Q: A phenylalanine on a helix stands out in this largely hydrophobic site on a bacterial family 1 glycosyl transferase. The target sequence is: MKKIALIGNYPPRKCGIATFTHDLNEGLKAAGVLMVVIAINDGIARYDYPDDVGLQIEQNEIASYINAAYYLNTNEFDAIILQHEFGIFGGPDGQHVIQLLRRLRIPVITTFHTILDDPSDSTAKKFF

The 70-residue minibinder starts as: EIYILIHIPDDDDDDDDAIATIADDDDDSGKDYDEFSERRERIIVVKFKSSSSSASAIDFIARLVLKLLD

In silico complex, binder last:
């Protein structure tokens, strides 16, 4: 049985990425994958997430990214899917997410929804 | 367009390859900005052209992820 963590914005937070993340989660669940969503909070509103959300990252609190890395490494996930777009992750140029990614020991599939010029922007460059 | 980047950490090779690399004199000092990892990860870049909908992208991503885990 496959177990996958899906990191991104999630309903009831309203944005195009949240809709995409939700639909991907539902598709993988329908394929028989055990899914845990890790939702990103913007600090503006308090969201009542569905049970699919097992952990929350505070966009502007770097410690929550580090905590998420330990959670992900210690709960027997087979892979991690990360939804990336500018503005989802906090820190200068979205750099807090790098602190999560550098600590992960599990395969990570990152989807880049907006590439302004090419994959060589500052955050994407760290993955190449 | 959607870019998909896949990082696969190589746990099986960390012990042996890390030791062999340390046998070199000095590494590039500019590596202080990133983890010193020797780039043992496989990085796969997949470009997906979304001509019709996010549903096509979701189906592609789901199939890709399941294939990689198989």
């Amino acid at each position: 049985m496959k177990k996958i963590a899906l990191i991104g914005n999630y309903p009831p937070r309203k944005c195009g990425i949240a809709t995409f993340t939700h639909d991907l989660n539902e598709g993988l669940k329908a394929a028989g994958v055990l899914m845990v969503v890790i939702a990103i909070n913007d600090g503006i509103a308090r969201y009542d997430y569905p049970d699919d959300v097992g952990l929350q990252i505070e966009q502007n609190e770097i410690a929550s990214y580090i905590n998420a890395a330990y959670y992900l490494n210690t709960n027997e996930f087979d892979a991690i899917i990360l939804q990336h777009e500018f503005g989802i992750f906090g820190g200068p140029d979205g750099q807090h997410v790098i602190q999560l990614l550098r600590r992960l020991r599990i395969p990570v599939i990152t989807t880049f929804h907006t590439i302004l010029d090419d994959p060589s922007d500052s955050t994407a460059k760290k993955f190449f | 367009e959607i870019y998909i980047l896949i990082h696969i950490p190589d746990d099986d090779d960390d012990d042996d390859d890390a030791i062999a690399t340390i046998a070199d004199d000095d590494d590039d000092s500019g590596k202080d900005y990133d983890e010193f990892s020797e780039r043992r990860e496989r990085i796969i870049v997949v470009k997906f052209k979304s001509s019709s909908s996010s549903a096509s992208a979701i189906d592609f991503i789901a199939r890709l992820v399941l294939k990689l885990l198989d």

How do they fit together?

A: All structures and outcomes here are computed predictions, not measurements. The binder's first strand pairs with the target strand from V108 to F112, and its second helix covers that phenylalanine, target F20, and nearby hydrophobic residues.

Q: The first step makes binder substitutions E35S, in a loop, and F48P, in the second strand. Neither original residue keeps a target contact. Is binding tighter or looser?

A: Neither; it is predicted to bind about as well. The replacements make no lasting contact either, which may be why. The starting design stays.

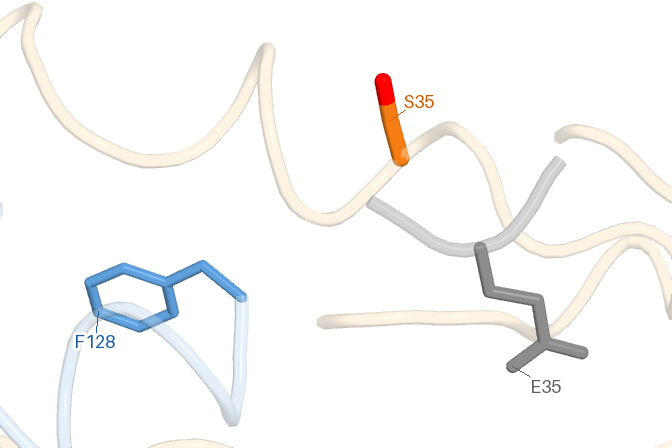
E35S with target F128, showing the old side chain in gray, the new one in orange and the target in blue. Throughout, dashed lines are the polar contacts of just the one model drawn; a bond that most other predictions lack is treated as absent in the text.

Q: Next come Y3T, E35S and V45I. Y3, in the first strand, touches target F112, I115 and P119; V45, in the second, touches target F128. A better or a worse binder?

A: It stays comparable in the model and is not kept. Both strand positions lose their packing, but T3 retains the backbone hydrogen bond to target F112, which may matter more.

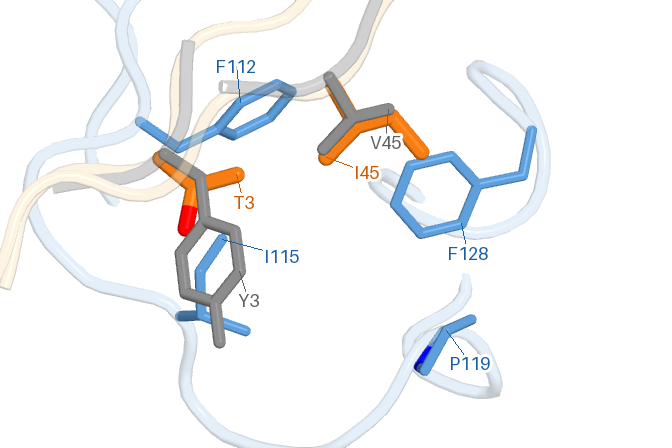
Y3T and V45I with target F112, I115, P119 and F128.

Q: Does Y3V alone, replacing that same tyrosine, tighten or loosen the complex?

A: Neither; predicted binding hardly changes, so the start stands. V3 keeps the backbone bond and rests against target F112 and F128, while binder I43 loses F128. The tyrosine ring seems dispensable.

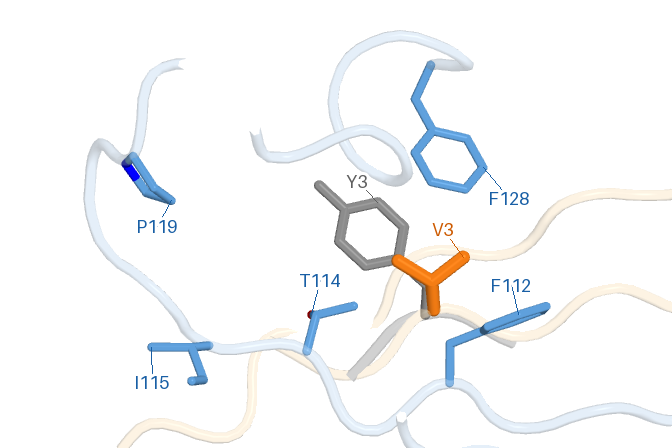
Y3V with target F112, I115, P119 and F128.

Q: L5 pairs with the backbone of target T110 and touches F112, F127 and F128. Would Y3V with L5I make binding worse or better?

A: Neither, as modelled, and the pair is set aside. Both backbone bonds survive, and I5 still meets target F112 and F128, though not F127. Intact strand pairing may explain the tolerance.

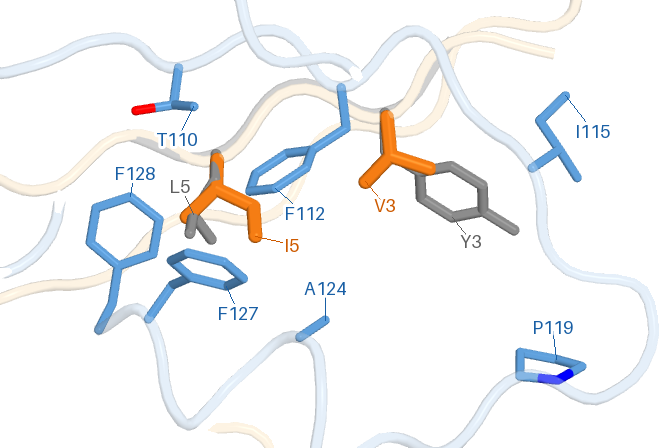
L5I and Y3V with target T110, F112, F127 and F128.

Q: In the binder's strands, I2 touches target F20 and I43 touches target F128. Is binding lost or gained with I2R and I43L?

A: It is predicted to be preserved, with no gain to keep. R2 lies against target H113 instead, and L43, similar in size and chemistry to isoleucine, still meets F128.

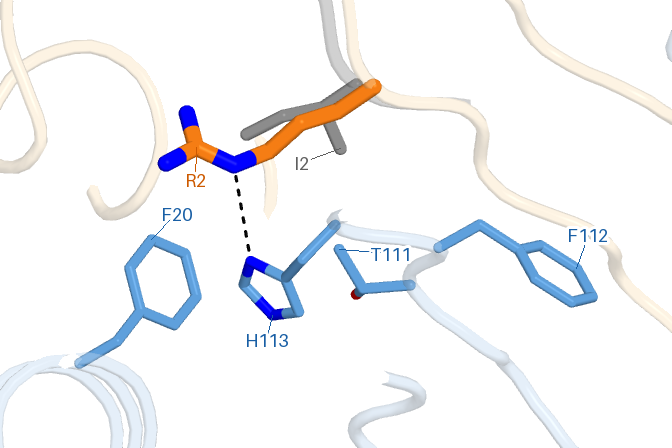
I2R with target F20, T111, F112 and H113.

Q: A57, in the second helix, touches target F20, while loop residue E38 and strand residue K47 hold no contact. Do E38Y, K47R and A57L strengthen, weaken or preserve binding?

A: They strengthen it, by this prediction, giving the best design so far. The larger L57 may cover the F20 ring more fully, although binder I2, Y3 and I8 each shed a contact. Y38 and R47 stay off the interface, but no single substitution can take the credit.

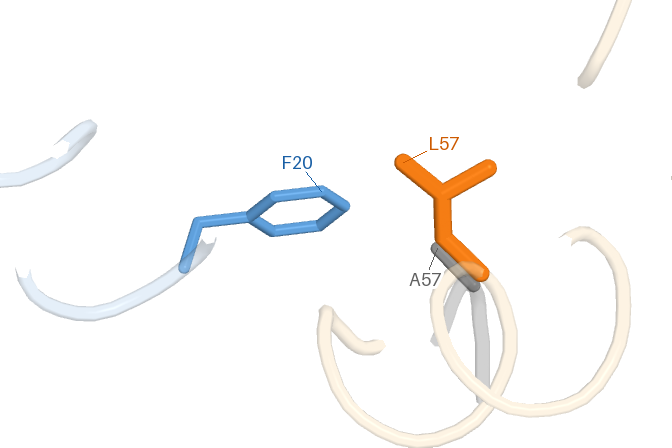
A57L with target F20.

Q: Binder E1 grazes target I115, and I6, in the first strand, rests on target I109. With E1D and I6E, does the new design bind more tightly or more loosely?

A: Far more loosely, the model predicts, so both are dropped. The binder cannot be placed reliably, leaving no new contacts to read. A charge against hydrophobic I109 is a plausible cause, though E1D may contribute.

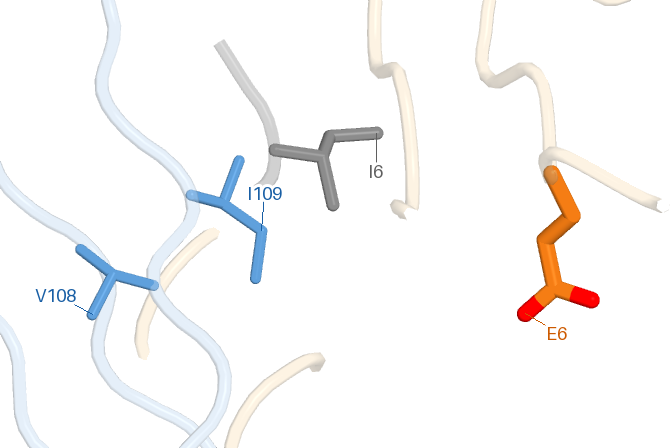
I6E, overlaid on the earlier design's pose, with target V108 and I109.

Q: In the second helix, I61 touches target F20, L24 and T111, and L69 nestles among target K2, I4, D78 and A79. Do I61V and L69F make a better or a worse binder?

A: A worse one, as predicted, and neither is kept. V61 reaches only L24. F69 keeps a backbone hydrogen bond to K2 but trades target I4 and D78 for P107. Valine may be too short, the ring a poor fit, or both.

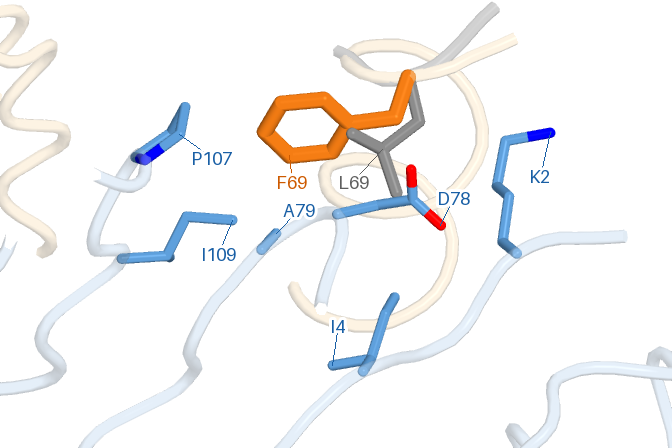
L69F with target K2, I4, D78, A79 and P107.

Q: H7, in the first strand, pairs with the backbone of target V108. Does H7R tighten or loosen the complex?

A: It tightens the modelled complex and joins the best design so far. R7 keeps the pairing and adds hydrogen bonds to the backbone of target L101 and L104. Arginine's length probably lets it reach carbonyl oxygens at that helix end. Binder I43 also picks up target F128, and binder Y3 shifts from target I115 to L116.

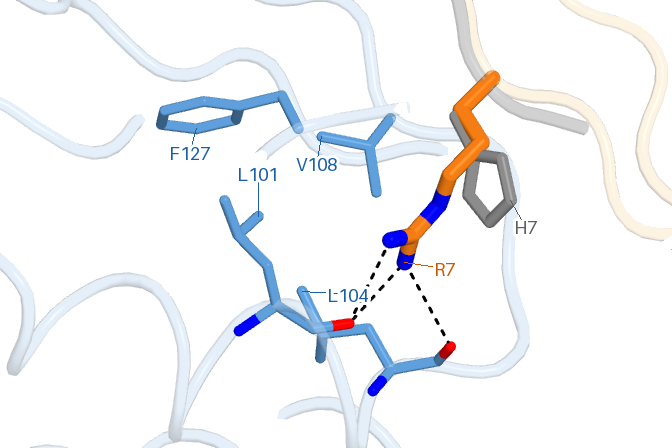
H7R with target L101, L104, V108 and F127.

Q: Binder helix residues A62 and L66 both touch target L28, while loop residue R39 has no stable contact. Would R39V, A62D and L66R make binding worse or better?

A: Far worse in the prediction, so all are discarded. No trustworthy arrangement of the complex emerges. Burying charges against L28 is probably costly, though the three effects cannot be separated.

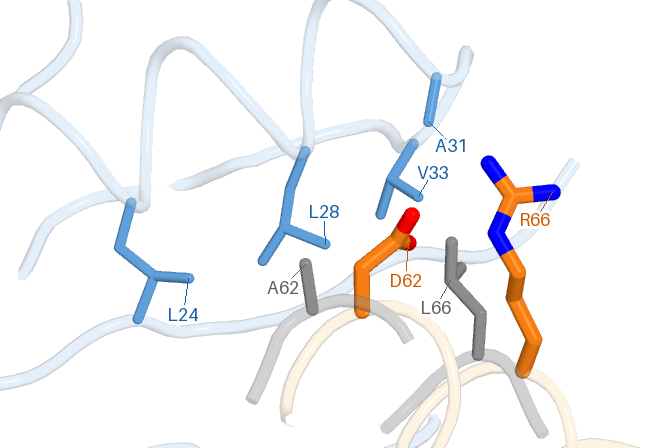
A62D and L66R with target L24, L28, A31 and V33.

Q: R7 bonds to target L101 and L104, and L66 leans on target L28. Is binding lost or gained with R7L and L66Y?

A: Predicted binding declines sharply, so R7 and L66 remain. L7 touches target L101 and V108 but cannot make arginine's side-chain hydrogen bonds. Y66 reaches target A31 and V33, bonding to the A31 backbone, while L28 loses its contacts with binder positions 62 and 66. Either loss could outweigh the additions.

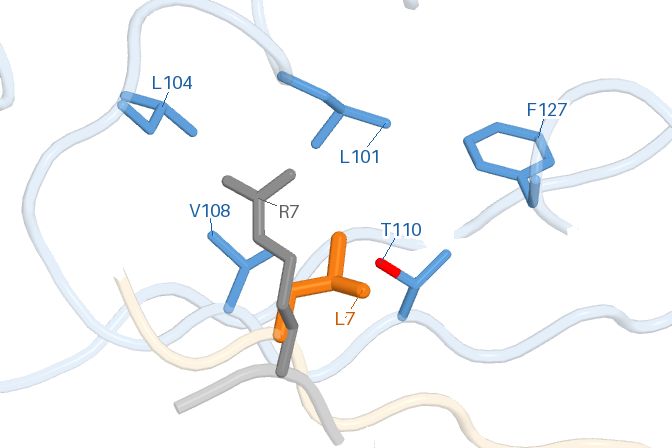
R7L with target L101, L104 and V108.

Q: Does A62Y alone, replacing the alanine against target L28, strengthen, weaken or preserve binding?

A: It weakens it, by the computed estimate, and alanine stays. Y62 touches target G27, L28 and A31, but binder L69 loses target A79. The bulky ring may keep the helix from seating closely.

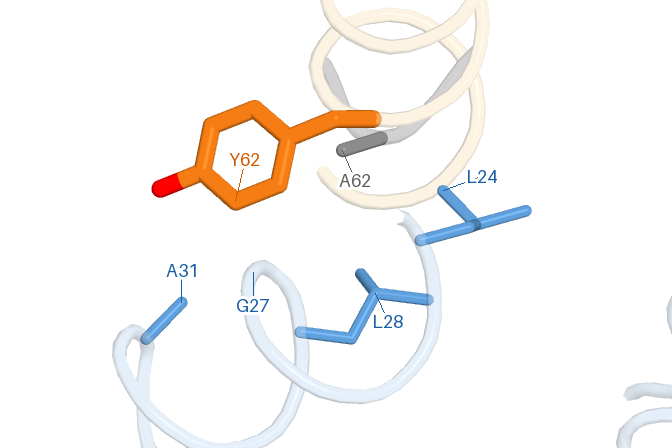
A62Y with target L24, G27, L28 and A31.

Q: L57 covers target F20, and L69 sits among target K2, I4, D78 and A79. Is binding tighter or looser with L57G and L69M?

A: Much looser, as modelled, so both leucines stay. M69 keeps the same partners, whereas G57 only brushes F20. That suggests a cost from glycine, which removes packing and tends to destabilize helices, but methionine may share the blame.

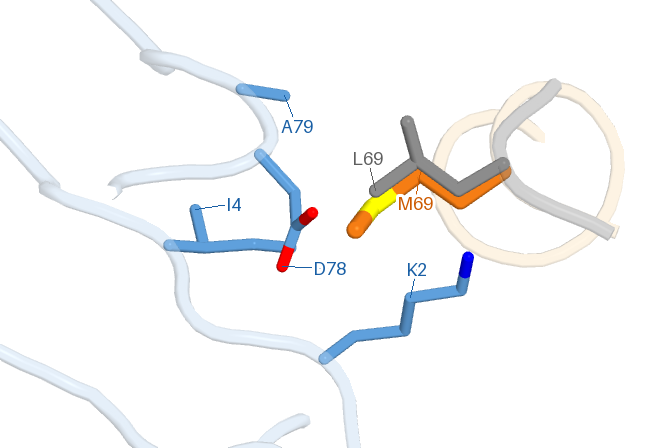
L69M with target K2, I4, D78 and A79.

Q: P9 ends the first strand against target R105, I106 and P107, and L57 lies on target F20. Do P9D and L57A make a better or a worse binder?

A: A far worse one, by prediction, and it is dropped. D9 makes no lasting contact, while A57 still touches F20. Losing proline's compact nonpolar ring and shrinking the leucine could both matter.

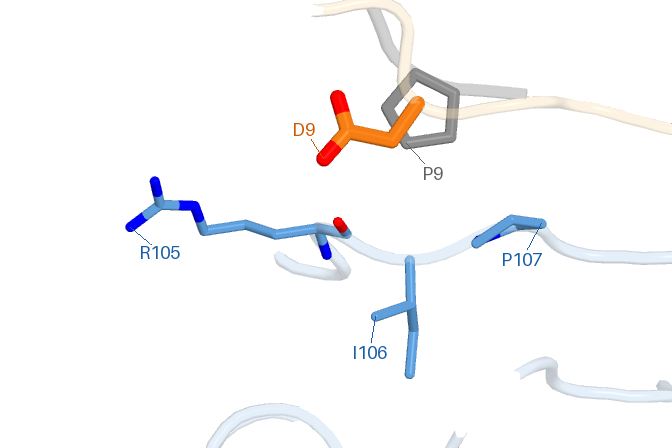
P9D with target R105, I106 and P107.

Q: Y3 now touches target F112 and L116, and L5 touches target F112, F127 and F128. On this background, do Y3V and L5I tighten or loosen the complex?

A: They tighten the modelled complex, making the best design so far. Both backbone bonds persist, I5 meets F112 and F128, and binder I2 gains target H113. Beta-branched residues suit strands, but this pair is neutral in the starting design, so its benefit seems to depend on the substitutions adopted since. The contacts do not show why.

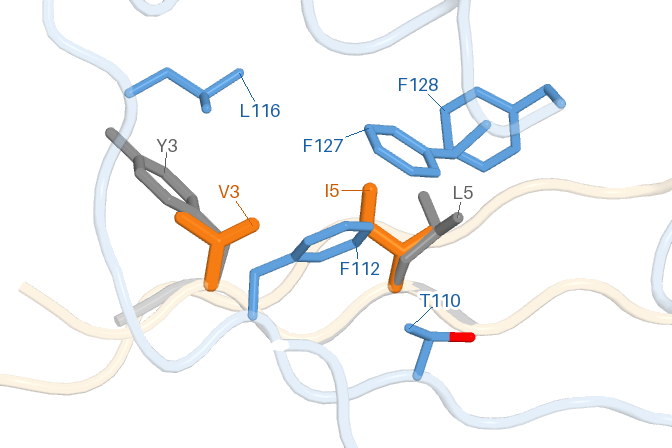
L5I and Y3V with target T110, F112, L116, F127 and F128.

Q: V3 pairs with the backbone of target F112, and I19, in the first helix, holds no contact. Would V3E and I19V make binding worse or better?

A: Worse, the model says, so neither is adopted. E3 keeps the pairing and touches target I115; V19 stays off the interface. Glutamate may suit this nonpolar stretch of strand poorly, or valine may unsettle the helix.

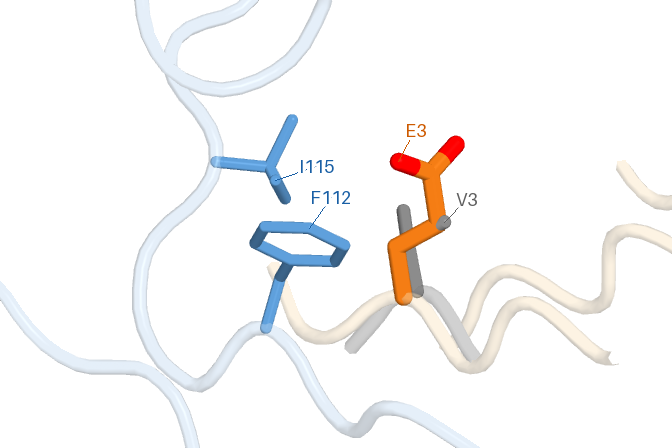
V3E with target F112 and I115.

Q: Neither V46, in the second strand, nor S52, in a loop, keeps a target contact. Is binding lost or gained with V46I and S52V?

A: It is gained in the prediction, and both are kept. Neither new residue engages the target, although binder E1 gains a backbone hydrogen bond to target I115 and binder I61 loses target T111. A small adjustment of the fold is possible, but the contacts leave the cause open.

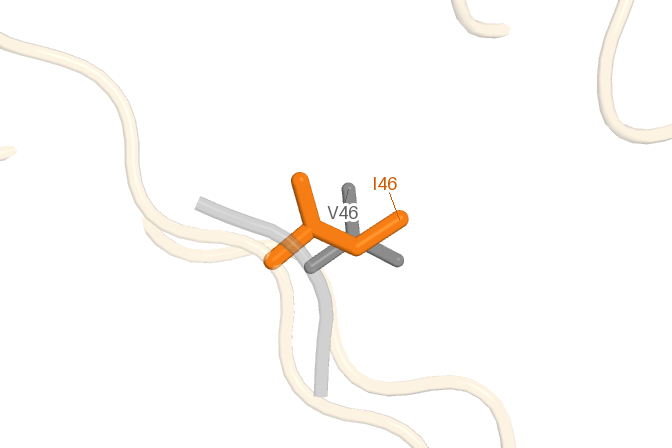
V46I, with no target residue near enough to be drawn.

Q: Which design is best overall?

A: That one, with a confidently modelled interface and far better predicted binding than the start. It carries Y3V, L5I, H7R, E38Y, V46I, K47R, S52V and A57L: EIVIIIRIPDDDDDDDDAIATIADDDDDSGKDYDEFSYRRERIIVIRFKSSVSSASLIDFIARLVLKLLD

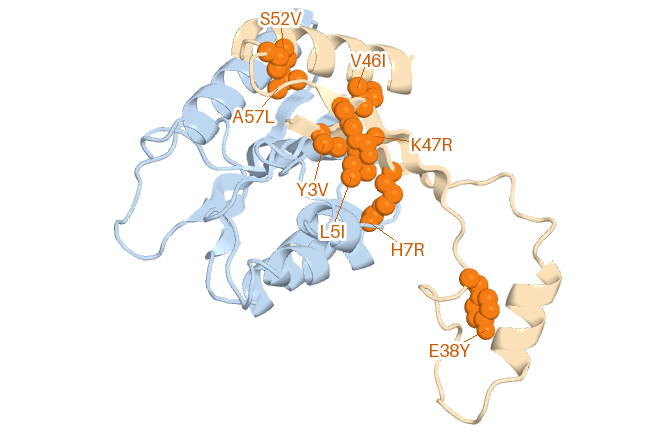
The final complex, with the target pale blue, the binder pale orange and the substituted side chains as orange spheres.

Q: What does this target want from a binder?

A: The predictions favor a strand paired with target V108, T110 and F112, carrying beta-branched hydrophobic residues at binder positions 3, 5 and 6, arginine at 7 to reach the target backbone, and proline at 9. Beside it they favor a helix with a nonpolar face: L57, I58 and I61 over target F20, small A62 and L66 against target L28, V65 on target I81 and I109, and L69 by target I4 and A79.

They disfavor a bulky ring at binder position 62. Judging from combined substitutions, they also argue against charges at 3, 6, 9, 62 and 66, smaller side chains at 57 and 61, aromatic rings at 66 and 69, and giving up the hydrogen bonds of R7.